The target is a PadR family transcriptional regulator from Bacillales.

Target sequence: MNGLSYALLAMLVRKPCSGYELAKMMEVFWQAKHSQIYPLLAKLEEQALLTSENVEQTGKPNKKIYHITDSGRQTLKNWTSKSPALPVARDEFLIKAYALSLSELSTAKRLFHDRIAYYQTTSETRKAKIASIIEESGGRVPEFGELQFGRYIVHNRKLKMEEEEIKWCNWVLSLLDPADTN

Starting minibinder sequence: SKLSEKARQILKDMEQFQQDFAAFLGDDDDDDSDDEIKASEKEYEETIKDFLELLAEALEEEDD

Computed backbone of the complex, before any changes:
Amino acid sequence: MNGLSYALLAMLVRKPCSGYELAKMMEVFWQAKHSQIYPLLAKLEEQALLTSENVEQTGKPNKKIYHITDSGRQTLKNWTSKSPALPVARDEFLIKAYALSLSELSTAKRLFHDRIAYYQTTSETRKAKIASIIEESGGRVPEFGELQFGRYIVHNRKLKMEEEEIKWCNWVLSLLDPADTN
Amino acid sequence: SKLSEKARQILKDMEQFQQDFAAFLGDDDDDDSDDEIKASEKEYEETIKDFLELLAEALEEEDD
Repeated sequence: MNGLSYALLAMLVRKPCSGYELAKMMEVFWQAKHSQIYPLLAKLEEQALLTSENVEQTGKPNKKIYHITDSGRQTLKNWTSKSPALPVARDEFLIKAYALSLSELSTAKRLFHDRIAYYQTTSETRKAKIASIIEESGGRVPEFGELQFGRYIVHNRKLKMEEEEIKWCNWVLSLLDPADTN
Repeated sequence: SKLSEKARQILKDMEQFQQDFAAFLGDDDDDDSDDEIKASEKEYEETIKDFLELLAEALEEEDD
């Protein structure tokens, strides 16, 4: 089983979800394609780590909802007790930043302004998500042992990363737009 | 054959995505945002293209 499979199981611990919902939820970890997720759900169901049910909806197509099984919970539990692999991250933007001097100044500034705008949007959405998690948890920060705890700390980490990216971009822009010496 | 069963599974997965997507589109929306509708259509088209590429690869593995 790969990391994506464990992520699917982890997201199903809190509540049953459709494959489409799981694909959207993956963004907190990494971007995954719907075409990657649906085969894995079929495989996990074949292994009895999850089950599915069709839920009838009035005036809409039936919704297929996946449920983690006791076997799936045990498999995930065993995996979480093992030391994690070292992270592997690739960020195309960093490669462009490394080669930035090949760009005209106006192009370089636009690249960083666009990244700020992107992360300003995602961080505001993240703040709203974190507020929603607190509300779902009785208006308080989830405690260890509550189902929302892991979700809360992971989204909080993601927010801190998004805000730090904005700070880094602003610092680079200050270098591209030299301040008066004093 | 094994390849035929692989191709059938890809088709099943694609159909399930289509059903789930249709269920999602019926969820909201009191909002007139064309950007959200356009993003959903682009996501759908890209996903179908991805599934069709997987299907083409599975079919190329078969002997003619």

Every structure and every effect on binding described here comes from computation, not from experiment.

## Asp20Leu/Asp50Asn

This mutant is computed to be strongly unfavorable. In the starting binder, Asp20 on helix 1 hydrogen-bonds to target Tyr38, and Asp50 on helix 2 forms a salt bridge with target Lys33. Leucine cannot make that hydrogen bond and asparagine has no charge, so either loss could explain why the mutant cannot be placed reliably.

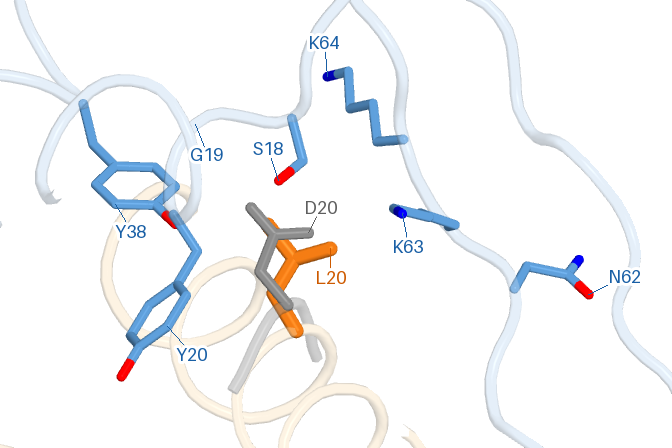
Asp20Leu overlaid on the starting pose near target Tyr38 and Lys64, with the old side chain gray, the new one orange and target residues blue. Throughout, dashed lines are the polar contacts of just the one model drawn; the discussion ignores those that don't recur across predictions.

## Ala22Met/Phe51Ile

The modelled interaction gets weaker. Methionine on helix 1 fits more closely against target Pro61 than alanine does, while isoleucine on helix 2 keeps phenylalanine's contact with target Ser35. These contacts do not explain the decline.

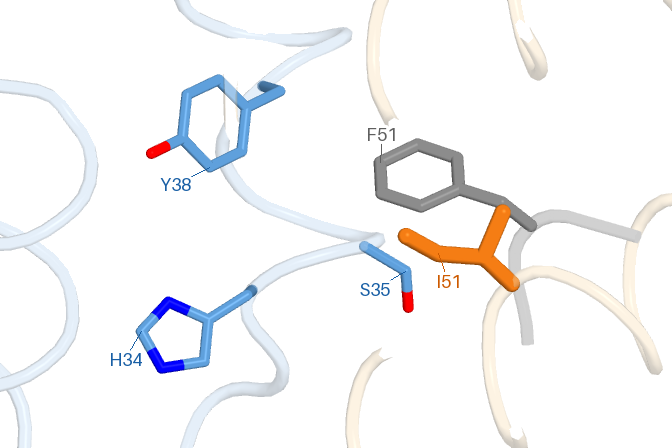
Phe51Ile beside target His34, Ser35 and Tyr38.

## Asp13Phe/Ser40His

This pair is computed to be favorable and becomes the current lead. On helix 1, phenylalanine keeps aspartate's contacts with target Tyr38 and Pro39 and also reaches Ala42. A ring plausibly suits this largely nonpolar patch better than a charge. His40 on helix 2 newly grazes target Tyr20 and may also contribute.

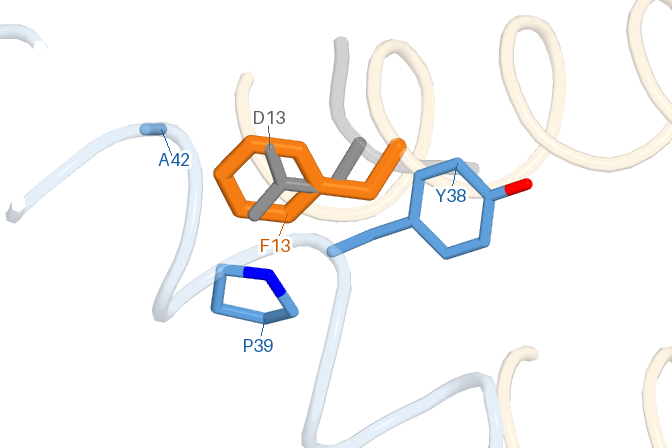
Asp13Phe with target Tyr38, Pro39 and Ala42.

## Phe24Tyr/Gly26Ser

The modelled interaction is essentially unchanged from the current lead. Tyrosine on helix 1 still rests on target Tyr20 and adds Lys24, while the loop serine only brushes target Lys60 and Pro61. Binder Asp20 gains a hydrogen bond to the target's Lys64 backbone, perhaps offset by the loss of salt bridges from binder Glu43 and Asp50.

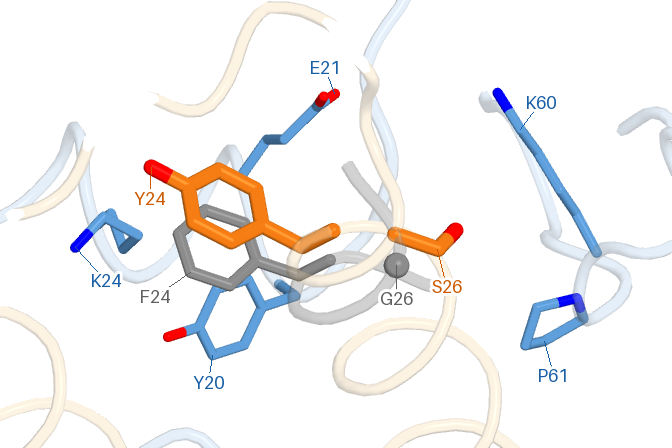
Phe24Tyr/Gly26Ser near target Tyr20, Lys24, Lys60 and Pro61.

## Gly26Glu/Asp27Gln

These loop substitutions are computed to be neutral. Glu26 lies against target Lys60 and Pro61, where glycine made little contact, but Gln27 gives up aspartate's salt bridge to Lys60. The effects may cancel, or this loop may matter little.

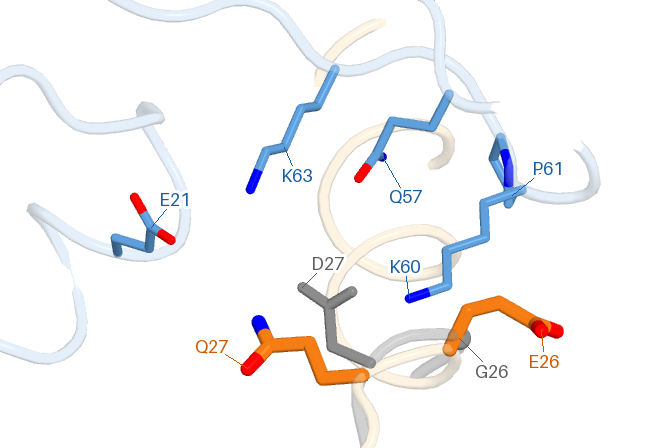
Gly26Glu/Asp27Gln near target Glu21, Lys60 and Pro61.

## Phe17Tyr/Phe51Trp

Enlarging these two aromatic residues weakens the modelled interaction. Tyr17 on helix 1 keeps phenylalanine's contacts with target Tyr20, His34 and Tyr38, and Trp51 adds target Pro39 to Ser35 and Tyr38. However, binder Glu43 loses its packing on target Tyr20 and its salt bridge to Lys24, suggesting that the extra bulk disturbs neighboring contacts.

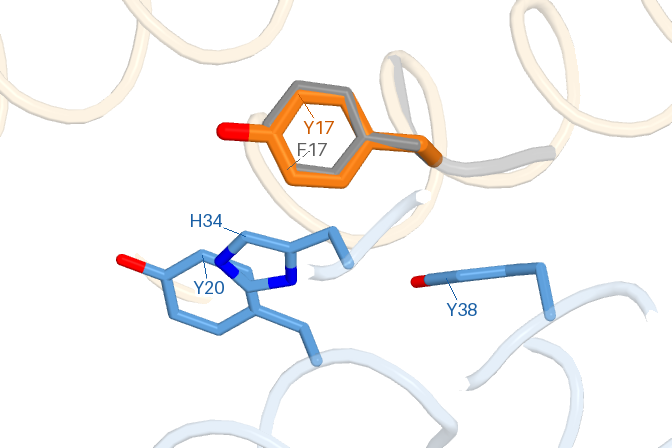
Phe17Tyr among target Tyr20, His34 and Tyr38.

## Phe13Asp/Glu43Asp

The mutant is computed to be unfavorable. Returning to Asp13 forfeits target Ala42. On helix 2, Glu43 hydrogen-bonds to target Tyr20 and His34 and pairs with Lys24, whereas the shorter aspartate holds only His34. A new hydrogen bond from binder His40 to target Tyr20 apparently does not compensate.

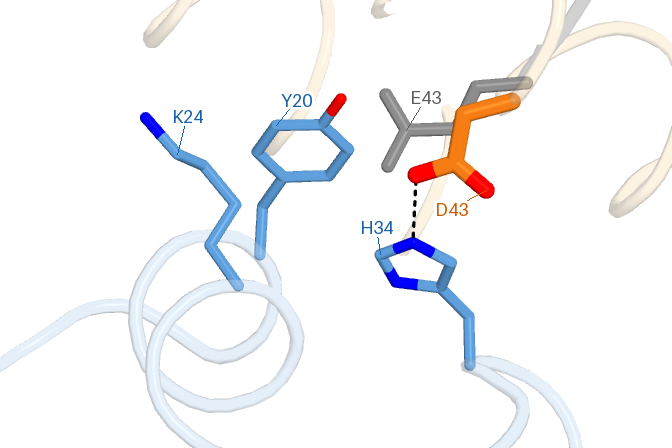
Glu43Asp with target Tyr20, Lys24 and His34.

## Ala22Trp/Phe24Val

The modelled interaction stays about level. Tryptophan only skims target Pro61, against which alanine sits in the current lead, so its size adds little. Valine preserves phenylalanine's contact with target Tyr20, suggesting that binder position 24 does not require a ring.

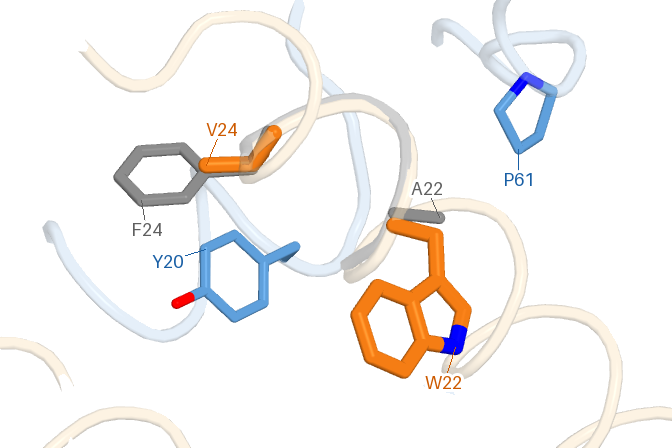
Ala22Trp/Phe24Val near target Pro61 and Tyr20.

## Phe13Ser/Asp50Lys

Here the modelled interaction gets much weaker. Serine still touches target Tyr38 and Pro39 but falls short of Ala42. Lys50 puts a positive charge beside target Lys33, probably turning attraction into repulsion, and binder Glu43 also loses its salt bridge.

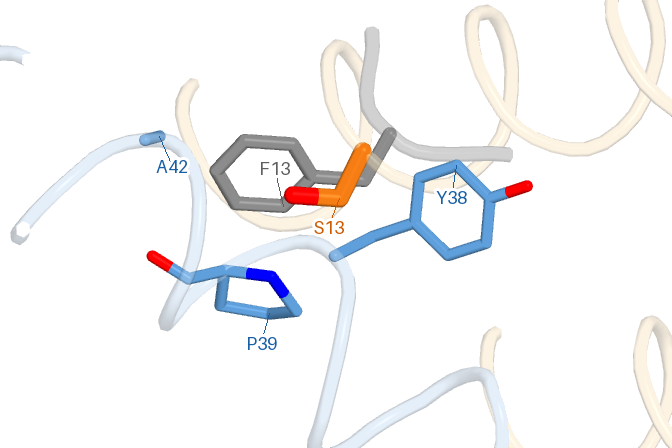
Phe13Ser with target Tyr38, Pro39 and Ala42.

## Phe13Tyr/Phe17Glu

This combination is computed to be highly unfavorable, and its placement on the target is uncertain. Binder Phe17 normally nestles among target Tyr20, His34 and Tyr38, where a partly buried charge would likely be costly. The hydroxyl added at binder position 13 cannot be judged separately.

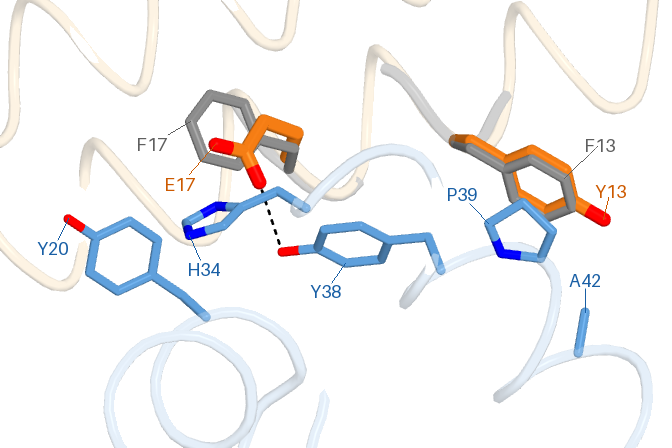
Phe13Tyr/Phe17Glu near target Tyr20, His34, Tyr38, Pro39 and Ala42.

## Phe13Trp/Phe51Tyr

The modelled interaction weakens. Despite its size, Trp13 misses target Ala42. Tyr51 hydrogen-bonds to the target's Ser35 backbone but leaves Tyr38, and binder Glu43 loses its bond to target His34. Binder His40 and Asp50 also gain hydrogen bonds, yet these seem not to repay the lost contacts.

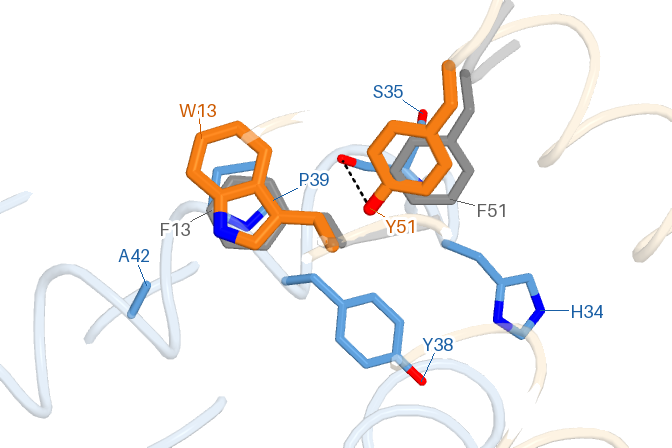
Phe13Trp/Phe51Tyr along target Ser35, Tyr38, Pro39 and Ala42.

## Phe17Tyr/Phe24Ile

Little changes in the modelled interaction. Tyr17 retains all three aromatic partners and Ile24 stays on target Tyr20, although binder Glu43 loses target His34 and binder Asp50 loses Lys33. Since Tyr17 is tolerated here, Trp51 becomes the likelier cause of the decline in Phe17Tyr/Phe51Trp.

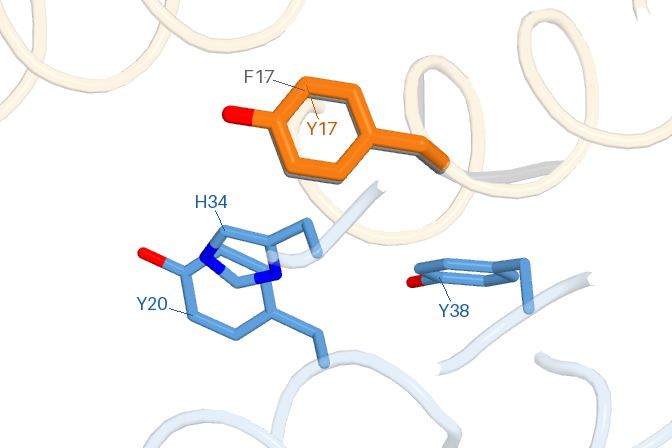
Phe17Tyr beside target Tyr20, His34 and Tyr38.

## Asp20Tyr/Ala22Met

The pair is computed to be very unfavorable and yields no dependable binding pose. A bulky ring replaces binder Asp20, the small hydrogen-bonding partner of target Tyr38, and may not fit there. Met22, replacing the alanine against target Pro61, appeared in an earlier weakened mutant and may share responsibility.

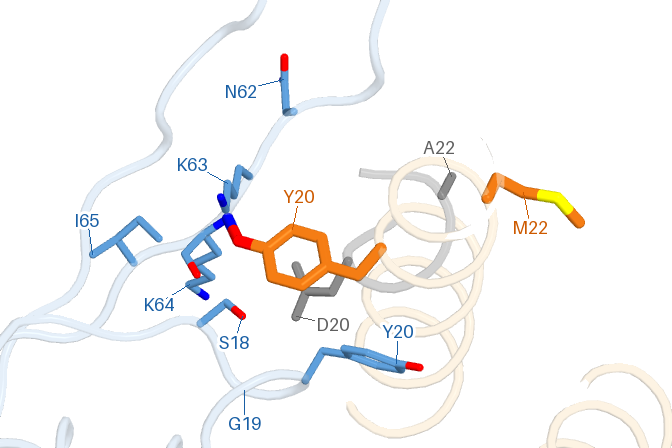
Asp20Tyr/Ala22Met near target Tyr20, Asn62, Lys63 and Lys64.

## Phe24Pro/Phe51Pro

With two prolines, the modelled interaction gets far weaker and the binder's position is unresolved. The substitutions remove rings that contact target Tyr20, Ser35 and Tyr38. Proline also lacks the backbone hydrogen donor that helices rely on, so both binder helices may be distorted.

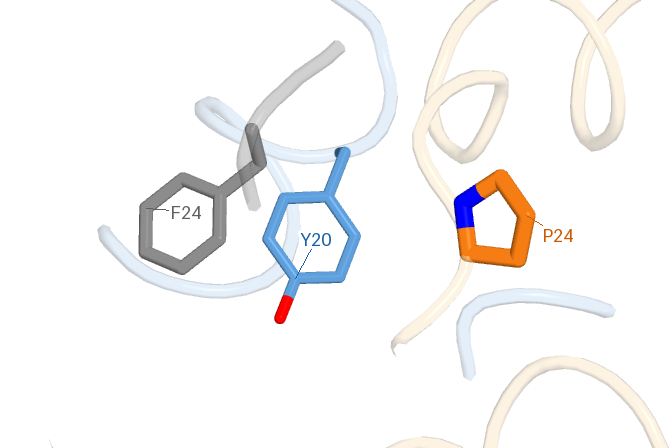
Phe24Pro overlaid on the current lead's pose beside target Tyr20.

## Ala22Val/Glu43Leu

This mutant is computed to be unfavorable. Valine keeps alanine's contact with target Pro61. Leucine lies against target Tyr20 and His34 but cannot supply glutamate's hydrogen bonds or salt bridge, suggesting that filling this space is not enough.

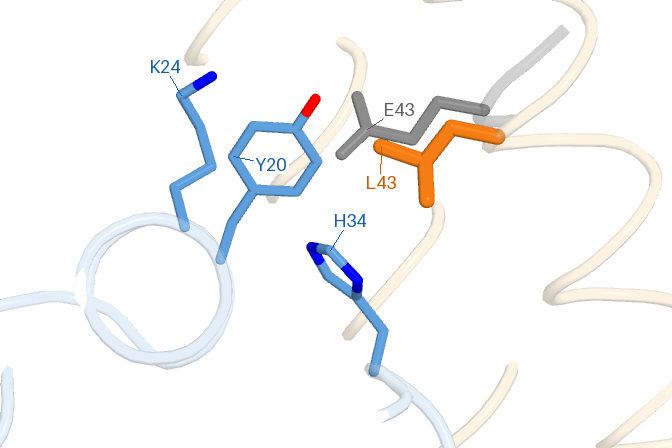
Glu43Leu with target Tyr20, Lys24 and His34.

## Gln16Phe/Glu43Tyr

The modelled interaction weakens sharply, leaving no trustworthy pose. In the current lead, Gln16 on helix 1 lies against target Tyr38 and Lys64. Rigid rings here and at binder position 43 may crowd the interface, and glutamate's charge is lost as well.

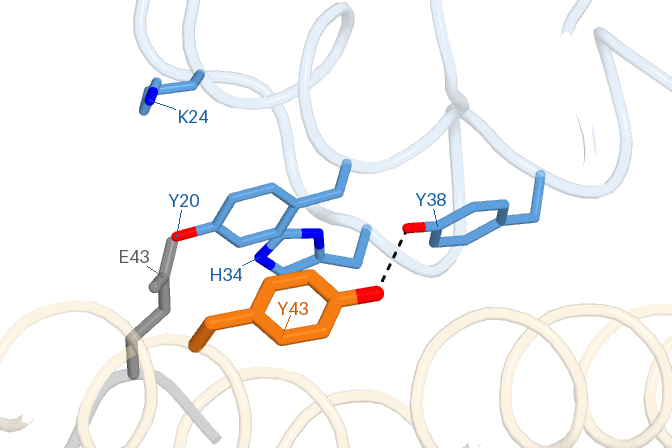
Glu43Tyr near target Tyr20, Lys24, His34 and Tyr38.

## Phe17Met/Glu43Pro

These substitutions are computed to be strongly unfavorable. Methionine keeps phenylalanine's three partners, but Pro43 makes no lasting target contact and may kink helix 2. The binder shifts, and new contacts, including a salt bridge from its Asp27 to target Lys63, apparently cannot replace those of Glu43.

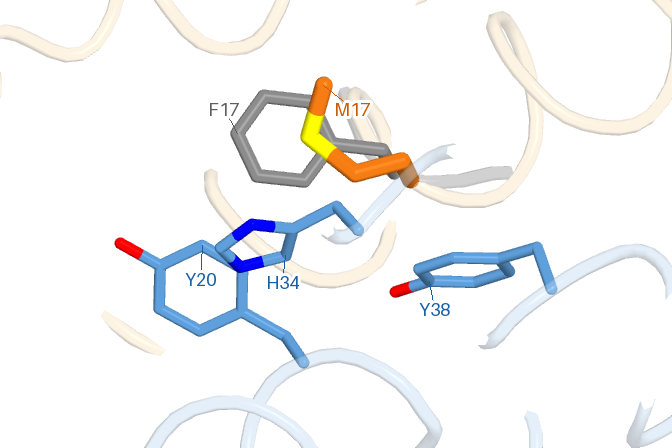
Phe17Met among target Tyr20, His34 and Tyr38.

## Phe21Met/Phe24Tyr

The modelled interaction gets stronger, making this mutant the current lead. Both helix 1 residues stay on target Tyr20, Tyr24 adds target Glu21, and binder Asp20 again bonds to the target's Lys64 backbone. Flexible methionine may let the helix settle better. Phe24Tyr was neutral alongside Gly26Ser, but neither substitution is tested alone, so the gain belongs to the pair.

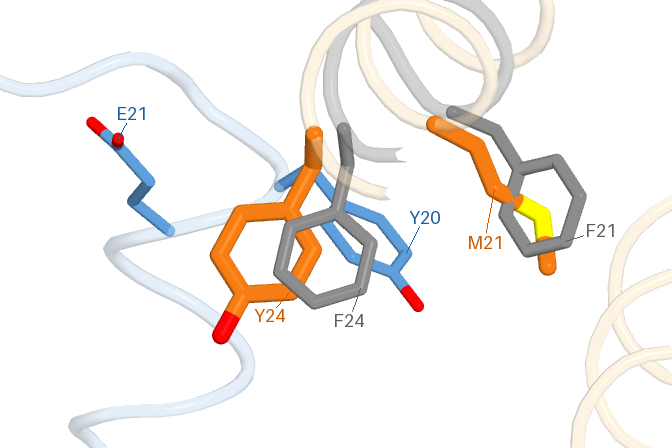
Phe21Met/Phe24Tyr beside target Tyr20 and Glu21.

## What the predictions favor

The best design overall carries Asp13Phe/Phe21Met/Phe24Tyr/Ser40His. Its interface is confidently modelled, and its predicted binding is much stronger than that of the starting binder.

Final sequence: SKLSEKARQILKFMEQFQQDMAAYLGDDDDDDSDDEIKAHEKEYEETIKDFLELLAEALEEEDD

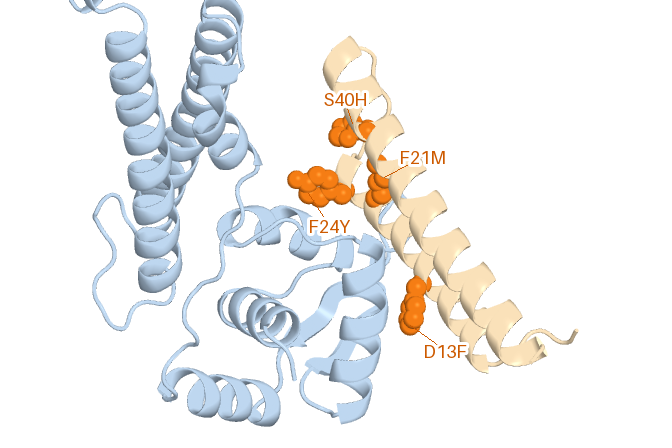
The final complex, with the target pale blue, the binder pale orange and side chains that differ from the start as orange spheres.

Because substitutions come in pairs, preferences at single positions are inferences. The predictions favor nonpolar side chains covering the target's exposed rings: binder Phe13 on Tyr38, Pro39 and Ala42, an aromatic residue at 17 among Tyr20, His34 and Tyr38, and Phe51 on Ser35 and Tyr38. Binder Met21 and Tyr24 together suit target Tyr20, though position 24 also tolerates valine or isoleucine.

Around this packing, they favor three acidic binder residues: Asp20 bonding to target Tyr38 and the Lys64 backbone, Glu43 reaching target Tyr20 and His34, and Asp50 facing target Lys33. Every mutant that replaces one of them is computed to be unfavorable. Binder Gln16 against target Tyr38 and Lys64 is worth retaining, while the loop substitutions offer no predicted gain.

The changes to avoid are a charge at binder position 17, a positive residue facing target Lys33, prolines in the helices, and larger rings in place of binder Phe13 or Phe51.